# Design review: an antibody Fv against a Flavobacteriaceae N-acetyltransferase

## The site and the starting design

Arg12 is the residue to know first on this target. It sits on a strand at the edge of the site, positively charged, and both antibody chains reach it. The target is an N-acetyltransferase from Flavobacteriaceae, and the sequence used may be one domain of it. Everything below is predicted: neither the structures nor the binding outcomes were measured.

Target sequence: MSLEIKKNDFLRQFETKIEDCLIKLEYSEQAKNIFLTRFEIHKSLPAEKYQDLFIKLVLDQLAEEEHKVVPTCPKVAAFFKKHRAEYKHLLPAGITL

Starting antibody Fv, VH then VL: VH: EVQLVQSGAEVKKPGESLKISCKGSGYTFTDHWIGWVRQMPGKGLEWMGFIIPLISYANYAPSFQGQVTISADKSISTAYLQWSSLKASDTAMYYCARVLKYHRGITLDSWGQGTLVTVSS VL: DIQMTQSPSSLSASVGDRVTITCRASQSINNELAWYQQKPGKAPKLLIYAASTLQSGVPSRFSGSGSGTDFTLTISSLQPEDFATYYCQQTFTYPSTFGQGTKVEIK

Predicted structure:
Amino acid sequence: MSLEIKKNDFLRQFETKIEDCLIKLEYSEQAKNIFLTRFEIHKSLPAEKYQDLFIKLVLDQLAEEEHKVVPTCPKVAAFFKKHRAEYKHLLPAGITL
Amino acid sequence: EVQLVQSGAEVKKPGESLKISCKGSGYTFTDHWIGWVRQMPGKGLEWMGFIIPLISYANYAPSFQGQVTISADKSISTAYLQWSSLKASDTAMYYCARVLKYHRGITLDSWGQGTLVTVSS
Amino acid sequence: DIQMTQSPSSLSASVGDRVTITCRASQSINNELAWYQQKPGKAPKLLIYAASTLQSGVPSRFSGSGSGTDFTLTISSLQPEDFATYYCQQTFTYPSTFGQGTKVEIK
Repeated sequence: MSLEIKKNDFLRQFETKIEDCLIKLEYSEQAKNIFLTRFEIHKSLPAEKYQDLFIKLVLDQLAEEEHKVVPTCPKVAAFFKKHRAEYKHLLPAGITL
Repeated sequence: EVQLVQSGAEVKKPGESLKISCKGSGYTFTDHWIGWVRQMPGKGLEWMGFIIPLISYANYAPSFQGQVTISADKSISTAYLQWSSLKASDTAMYYCARVLKYHRGITLDSWGQGTLVTVSS
Repeated sequence: DIQMTQSPSSLSASVGDRVTITCRASQSINNELAWYQQKPGKAPKLLIYAASTLQSGVPSRFSGSGSGTDFTLTISSLQPEDFATYYCQQTFTYPSTFGQGTKVEIK
């Protein structure tokens, strides 16, 4: 399954729409660090189907851009914990999950 | 009721170490960041930095980088501000404050009572 | 770093007056601005966040407006308990920064 992820620089969020229902992940930046701060999914969408897929696609895009990721959102932190081997390289040194 | 309770006032000499604490209650501690704010006598508020207890990530304002250590122990819902070697210029009131949930922008919605640190020879 | 400049640095006003304090950011911060009240010997208290959202429990005589670089805190009818120093804070980027403060004295 493929989602088109839009990076909205004005609102500082990654977003996609599925049948007009929004999924978004707010961010902030400091140098090469991207803080992923707040995940929201429209309540009509099944989170079990879309949450991890959306987070994965955002992280894959950030990896291609050589960013480090600070997962301040609990849902993103949980994703890193579940997929540690694949995504641990994105984390700055000293982060514990 | 959300509360941040800080450790008591300290009187120290230059060169001594110090670790002050900020204990949060009435909310899920790991859902929020904790910021530290300095106020020197008769002066305004200065942002020092924050800790994200969930992931043990500390961030510092440039003038405080390397000058203090910000940390947390989430098992006891407590954040810390620490000096390895105090200077007289560290004399100030130090506040901890809770960052509003899910805001990336460091809005401080609940404040501790402050810890007065006096450093004099 | 984003500089926050408050104006005036101090003012004296009478009970019942409309008081206006301004805060200017050195670059656009959208609506990411908070206002705090600090009474002598006390911790600051959040009044307003997101430029215009009133924190729970704050009297309705306090209001905030602005976006971009220019922001205003208004006290519609000053009360004796409003004697305090007021600070703005940009919450847009790291490091966060405070204005220098505005001291409000009651005549």

H: marks the heavy chain and L: the light chain, each numbered sequentially from its first residue.

In the starting model, L:Glu32 formed a salt bridge with target Arg12, and L:Phe92 packed against the same residue while its backbone hydrogen-bonded to it. H:Arg104 hydrogen-bonded through its side chain to the target backbone at Leu11 and Arg12. Across the site, CDR-H2 covered a greasier surface made of target Phe35, Val70, Pro71, Thr72 and Ile95. Each round below changed the best design so far, and a change was kept only if the result was predicted to bind better.

## Round 1: L:N30D and L:T93E

Both mutations put an acid in the light chain. L:Asn30, in CDR-L1, made only slight contact with target Phe10, and L:Thr93, in CDR-L3, lay lightly against target Glu29. The double mutant was likely a looser binder than the starting design, which stayed the best. The model could not place the variant with confidence, so its new contacts are unknown. One plausible reason is repulsion between L:Glu93 and target Glu29, both negative, though the pair was never separated.

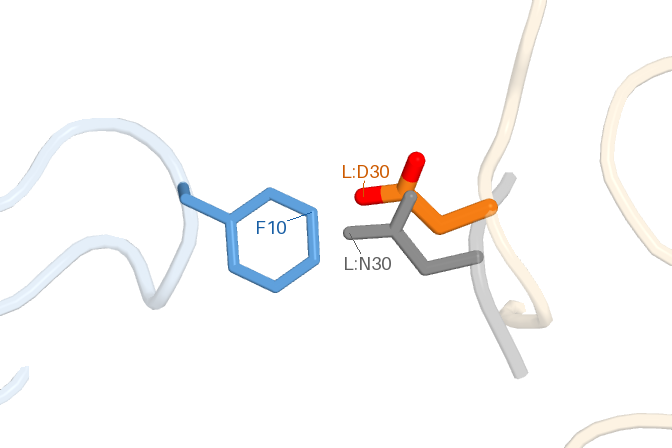
L:N30D in CDR-L1, shown with target Phe10; the old side chain is gray, the new one orange and the target blue. These views use one predicted model apiece and draw its polar contacts as dashes; the description keeps to bonds found in a majority of the models.

## Round 2: H:W33D, H:H103Y and L:E32L

H:Trp33, in CDR-H1, packed on target Thr72. H:His103, in CDR-H3, had no steady contact with the target. L:Glu32, in CDR-L1, held the salt bridge to target Arg12. In the triple mutant, the predicted interaction with the target was greatly weakened, and nothing was carried forward. No reliable pose came back. Leucine has no charge to offer Arg12, which may explain part of the loss, but H:W33D also removed an aromatic contact and the shares cannot be divided.

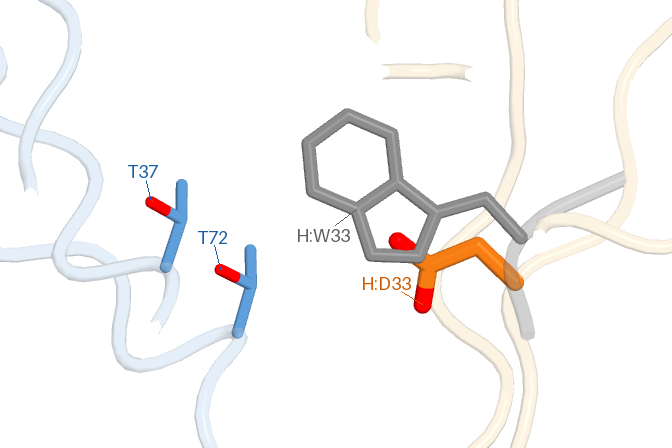
H:W33D in CDR-H1, shown with target Thr37 and Thr72.

## Round 3: H:F50V and H:I55H

Both positions are in CDR-H2. H:Phe50 only grazed target Phe35. H:Ile55 did much more, packing on target Pro71, Ile95 and Leu97 while its backbone paired with the backbone of Thr96. Together the mutations were predicted to make binding much weaker, and the starting design remained the best. The bound arrangement was too uncertain to read. Histidine is more polar than isoleucine, probably a poor trade among those greasy neighbors, although H:F50V may have contributed.

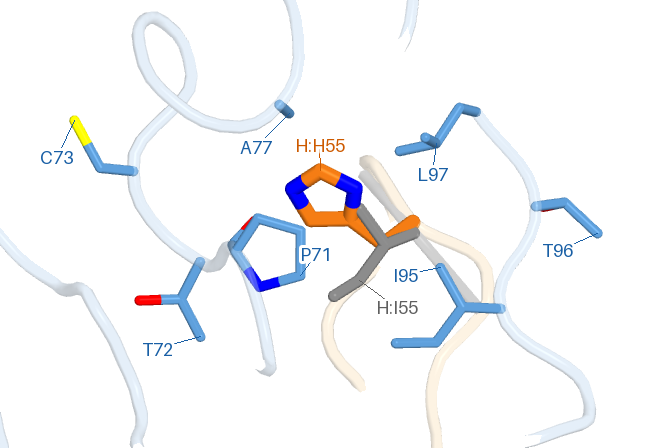
H:I55H in CDR-H2, laid onto the earlier design's pose, with target Pro71, Ile95, Thr96 and Leu97 among the residues drawn.

## Round 4: H:I52F, H:S56T and L:E32D

H:Ile52 packed on target Thr72, and H:Ser56, also in CDR-H2, hydrogen-bonded to target Thr96. L:Glu32 again supplied the salt bridge to Arg12, and here it became the shorter acid. This variant was likely to bind the target less avidly than the best design so far, so all three mutations were dropped. With no dependable pose, the contacts do not show which of them did the harm.

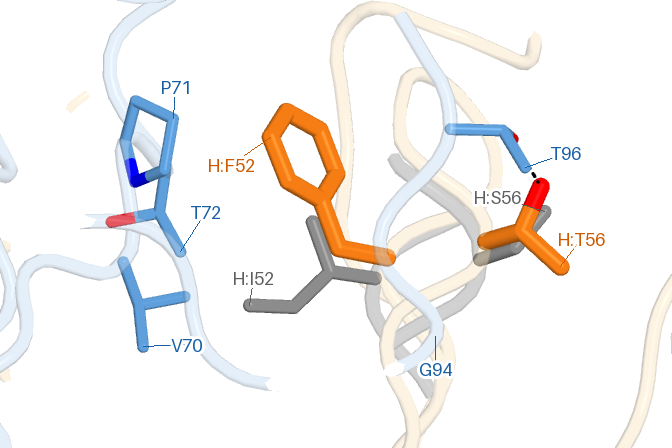
H:I52F and H:S56T in CDR-H2, with target Thr72 and Thr96 among the residues drawn.

## Round 5: H:R104P and L:S96T

H:Arg104, in CDR-H3, hydrogen-bonded to the target backbone at Leu11 and Arg12 and packed on Arg12 and Thr37, despite carrying the same charge as Arg12. L:Ser96, in CDR-L3, had no steady target contact. The double mutant was predicted to be a far looser binder, and the starting design stood. The model did not settle on a pose. Proline's side chain cannot form hydrogen bonds, so losing those to the target backbone is a likely cause, with the small L:S96T change not formally excluded.

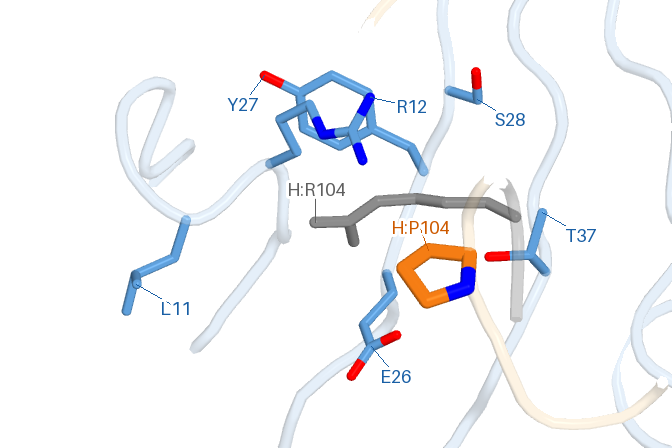
H:R104P in CDR-H3, with target Leu11, Arg12 and Thr37 among the residues drawn.

## Round 6: L:E32Y

This single mutation tested the salt-bridge position alone, replacing the acid that faced target Arg12 with a large, neutral aromatic. In the L:E32Y variant, the predicted interaction with the target was severely weakened, and glutamate was retained. No new contacts could be assigned. Because nothing else changed, the loss belongs to this position, and the missing negative charge is the simplest explanation.

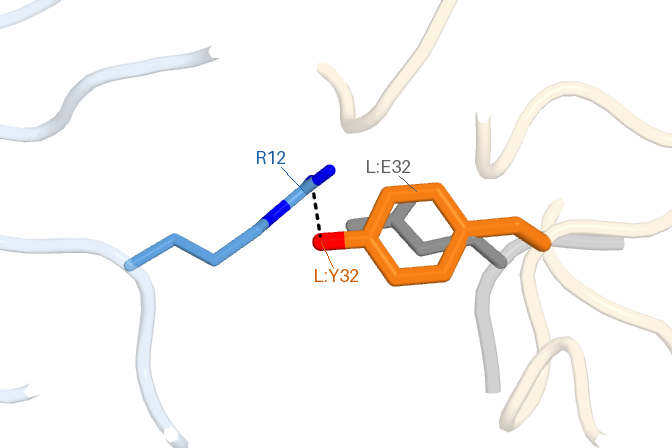
L:E32Y in CDR-L1, shown with target Arg12.

## Round 7: H:F50G, H:L54K and L:F92M

H:Phe50 touched target Phe35 lightly, and H:Leu54, further along CDR-H2, packed on target Pro74. L:Phe92, in CDR-L3, packed on Arg12 and hydrogen-bonded to it through its backbone. The three mutations together were expected to make binding much weaker, and none was kept. The pose was again unresolved. Methionine lacks the aromatic ring that lay against Arg12, which may matter, but two other contacts changed at once.

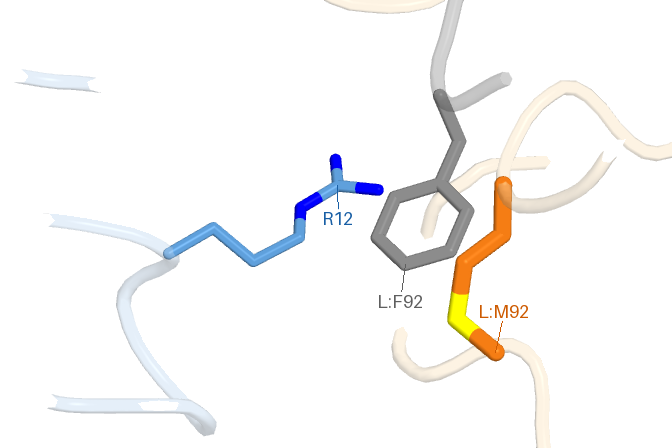
L:F92M in CDR-L3, shown with target Arg12.

## Round 8: H:F50Y and L:F92Y

Here both phenylalanines gained a hydroxyl while keeping their rings. H:Phe50 lay near target Phe35, and L:Phe92 rested on target Arg12. The variant was likely to bind far less avidly than the best design so far, which was left unchanged. The model offered no trustworthy placement. Both mutations add polarity, and one or both sites may tolerate it badly; the round cannot say which.

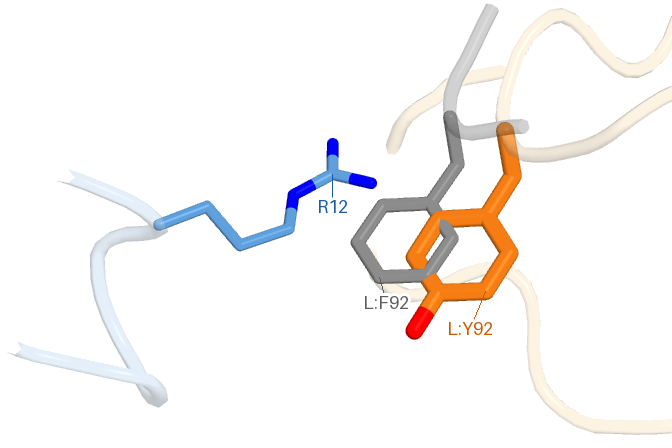
L:F92Y in CDR-L3, shown with target Arg12.

## Round 9: H:I52Y, H:R104N and L:F92W

H:Ile52 packed on target Thr72, H:Arg104 held the target backbone at Leu11 and Arg12, and L:Phe92 packed on Arg12. All three became residues of different size. The result was likely a much looser binder, and the starting design remained in place. No contacts could be read from the model. Asparagine is shorter than arginine and may not reach the same backbone, but the larger aromatics are equally open to suspicion.

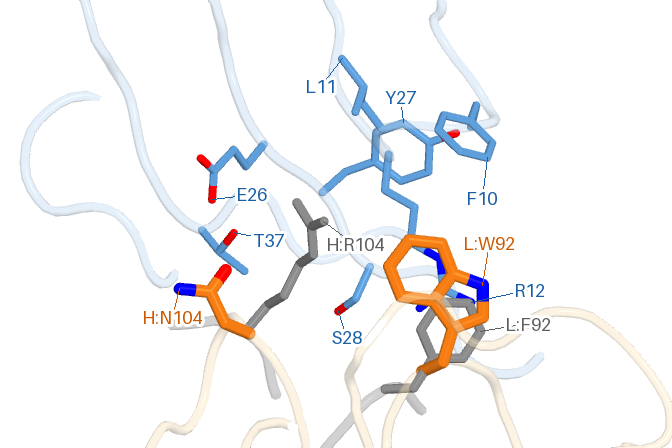
H:R104N in CDR-H3 and L:F92W in CDR-L3, with target Leu11 and Arg12 among the residues drawn.

## Round 10: H:L54M

H:Leu54, in CDR-H2, packed on target Pro74, and this mutation exchanged it for another flexible hydrophobic residue. In the H:L54M variant, the predicted interaction with the target was preserved, about level with the starting design, so leucine was kept. This time the pose was clear: H:Met54 still packed on Pro74 and also reached target Ala77. Similar greasy character probably explains the similar result.

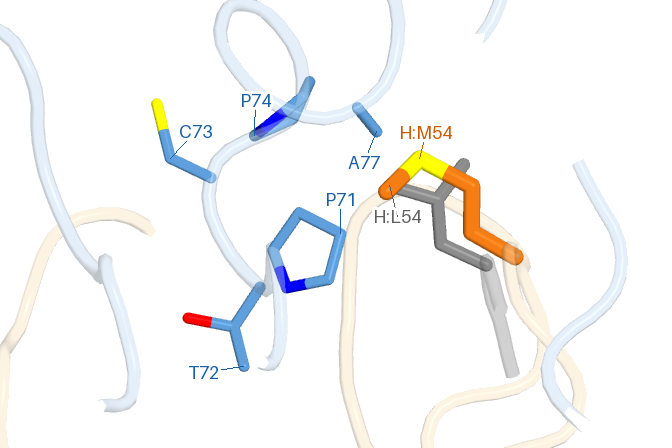
H:L54M in CDR-H2, with target Pro74 and Ala77 among the residues drawn.

## Round 11: H:Y57F, H:Y102F and H:R104L

H:Tyr57, in CDR-H2, packed on target Phe35, Val70 and Ile95. H:Tyr102, in CDR-H3, packed on target Arg38, and H:Arg104 hydrogen-bonded to the backbone of Leu11 and Arg12. Together these mutations were predicted to make binding much weaker, so all three were set aside. The new contacts could not be determined. Leucine cannot replace arginine's hydrogen bonds, which makes H:R104L a reasonable suspect, though not an isolated one.

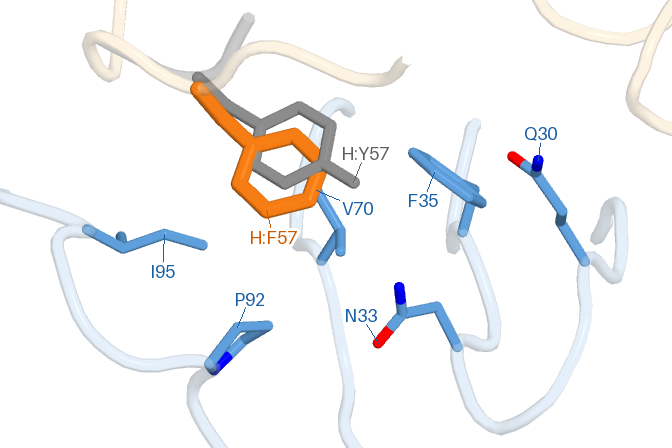
H:Y57F in CDR-H2, with target Phe35, Val70 and Ile95 among the residues drawn.

## Round 12: L:E32D

This mutation, part of the trio in round 4, was now made alone. It kept the negative charge facing target Arg12 but shortened the side chain that formed the salt bridge. L:E32D was likely to bind the target less avidly than the best design so far, and glutamate stayed. The pose was not reliable. The shorter reach may weaken the salt bridge. This mutation alone could account for the setback in round 4, leaving H:I52F and H:S56T unresolved.

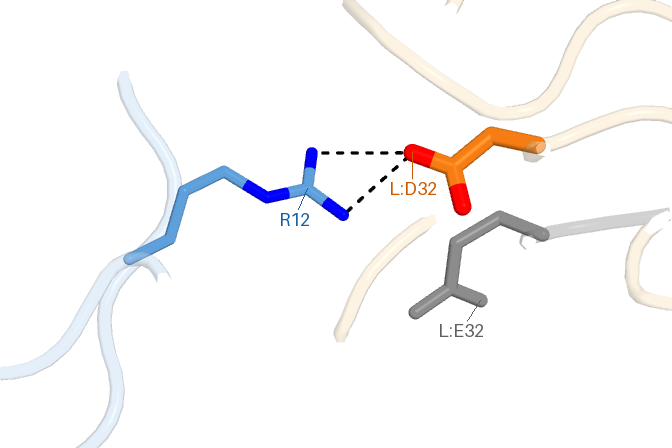
L:E32D in CDR-L1, shown with target Arg12.

## Round 13: H:L54F

The same H:Leu54, packed on target Pro74, was now exchanged for an aromatic residue. The variant was likely a tighter binder than the starting design, and it became the best design so far. H:Phe54 packed on target Thr72 and Ala77 instead of Pro74, while H:Tyr102 lost its packing on Arg38. The larger hydrophobic ring probably suits this patch, enough to outweigh the contact lost elsewhere.

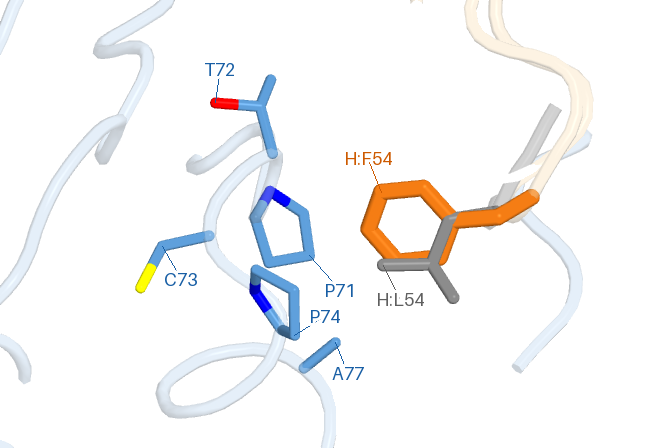
H:L54F in CDR-H2, with target Thr72, Pro74 and Ala77 among the residues drawn.

## Round 14: H:Y57F, H:N59T and L:P95D

With H:Phe54 in place, H:Tyr57 packed on target Phe35, Val70, Pro92 and Ile95 and hydrogen-bonded to Asn33. H:Asn59, also in CDR-H2, hydrogen-bonded to target Gln30. L:Pro95, in CDR-L3, had no steady contact. In the triple mutant, the predicted interaction with the target was strengthened, and all three mutations were carried forward.

H:Phe57 kept the packing but lost the bond to Asn33. H:Thr59 kept its bond to Gln30 and packed on it too, while L:Asp95 formed a new hydrogen bond to the same residue. H:Ile52 gained packing on Phe35 and L:Tyr94 a hydrogen bond to Ser28, while H:Arg104 lost its packing on Thr37. The fuller hold on polar Gln30 may explain the gain, but the three mutations were not separated.

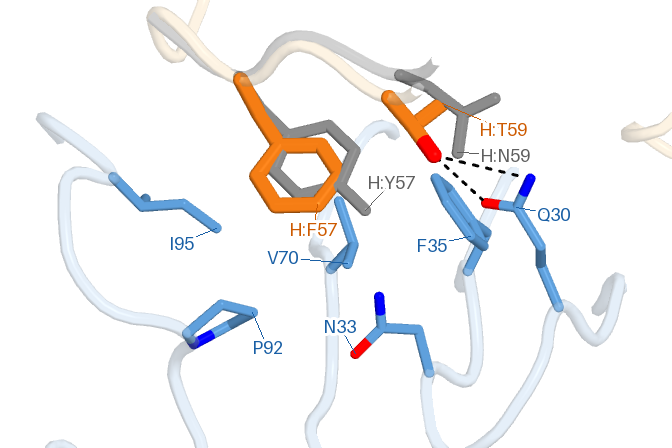
H:Y57F and H:N59T in CDR-H2, with target Gln30, Asn33 and Phe35 among the residues drawn.

## Round 15: H:F57L and L:F92A

H:Phe57 packed on target Phe35, Val70, Pro92 and Ile95, and L:Phe92 packed on Arg12 while its backbone hydrogen-bonded there. Both mutations removed an aromatic ring. Together they were predicted to make binding much weaker, and the round 14 design was retained. The model gave no usable pose. Lost aromatic surface is a likely cause, at one position or both.

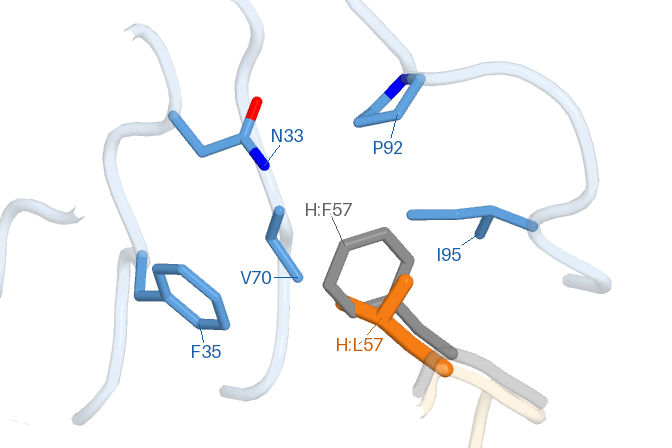
H:F57L in CDR-H2, with target Phe35, Val70, Pro92 and Ile95 among the residues drawn.

## Round 16: H:S56N and L:N30Q

H:Ser56, in CDR-H2, hydrogen-bonded to target Thr96. L:Asn30, in CDR-L1, made slight contact with target Phe10. The double mutant was likely to bind the target more avidly than the best design so far, and both mutations were kept. H:Asn56 lost the hydrogen bond and only skimmed Gly94 and Thr96. L:Gln30 packed on Phe10, and its side chain hydrogen-bonded to that residue's backbone. Glutamine's longer side chain probably supplied the benefit, though neither mutation was tested alone.

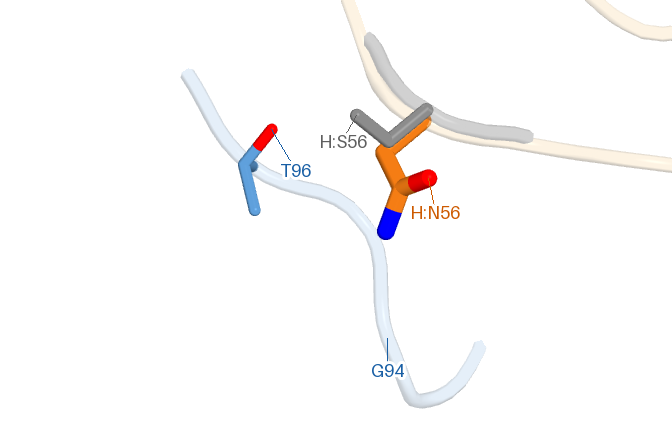
H:S56N in CDR-H2, shown with target Gly94 and Thr96.

## The final design

The best design overall was the one from round 16. It carries H:L54F, H:S56N, H:Y57F, H:N59T, L:N30Q and L:P95D, and is predicted to bind far better than the starting antibody.

Final antibody Fv, VH then VL: VH: EVQLVQSGAEVKKPGESLKISCKGSGYTFTDHWIGWVRQMPGKGLEWMGFIIPFINFATYAPSFQGQVTISADKSISTAYLQWSSLKASDTAMYYCARVLKYHRGITLDSWGQGTLVTVSS VL: DIQMTQSPSSLSASVGDRVTITCRASQSIQNELAWYQQKPGKAPKLLIYAASTLQSGVPSRFSGSGSGTDFTLTISSLQPEDFATYYCQQTFTYDSTFGQGTKVEIK

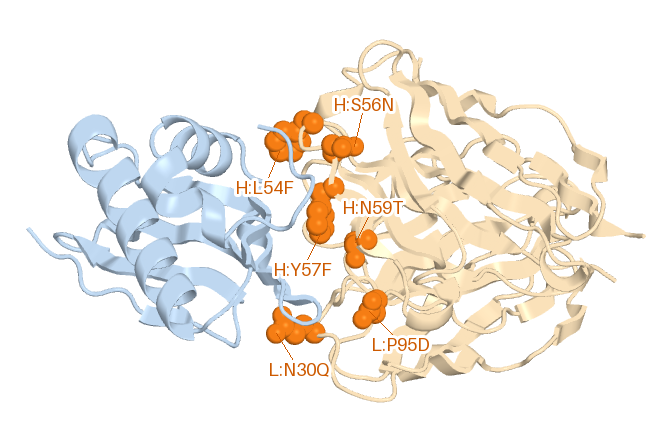
The whole final complex, target pale blue and binder pale orange, with the side chains that differ from the start as orange spheres.

## What this target wants from a binder

The predictions favor glutamate at L:32, opposite target Arg12. Tyrosine and aspartate each lowered predicted binding when tested alone, tyrosine by much more, so both the charge and the length of the side chain appear to matter. Keeping H:Arg104 also looks prudent: its side chain holds the target backbone at Leu11, Arg12 and, in the final model, Tyr27. Proline, asparagine and leucine there all fell in much weaker variants, but always alongside other mutations. The same caution applies to L:Phe92, where methionine, tyrosine, tryptophan and alanine never appeared in a successful combination.

On the CDR-H2 side, the predictions favor hydrophobic side chains. Position H:54 gives the cleanest lesson: methionine matched leucine, while phenylalanine improved on it. Phenylalanine at H:57 fits the patch of Phe35, Val70, Pro92 and Ile95, and it was part of an improved variant even though it gave up a hydrogen bond. H:Ile55 and H:Phe50 are best left alone until their replacements are tested singly.

Target Gln30 and the Phe10 backbone call for polar partners, here H:Thr59 and L:Asp95 for the first and L:Gln30 for the second. The mutations to avoid first are those that remove the acid facing Arg12. Adding acids near target Glu29 also looks unwise, on thinner evidence.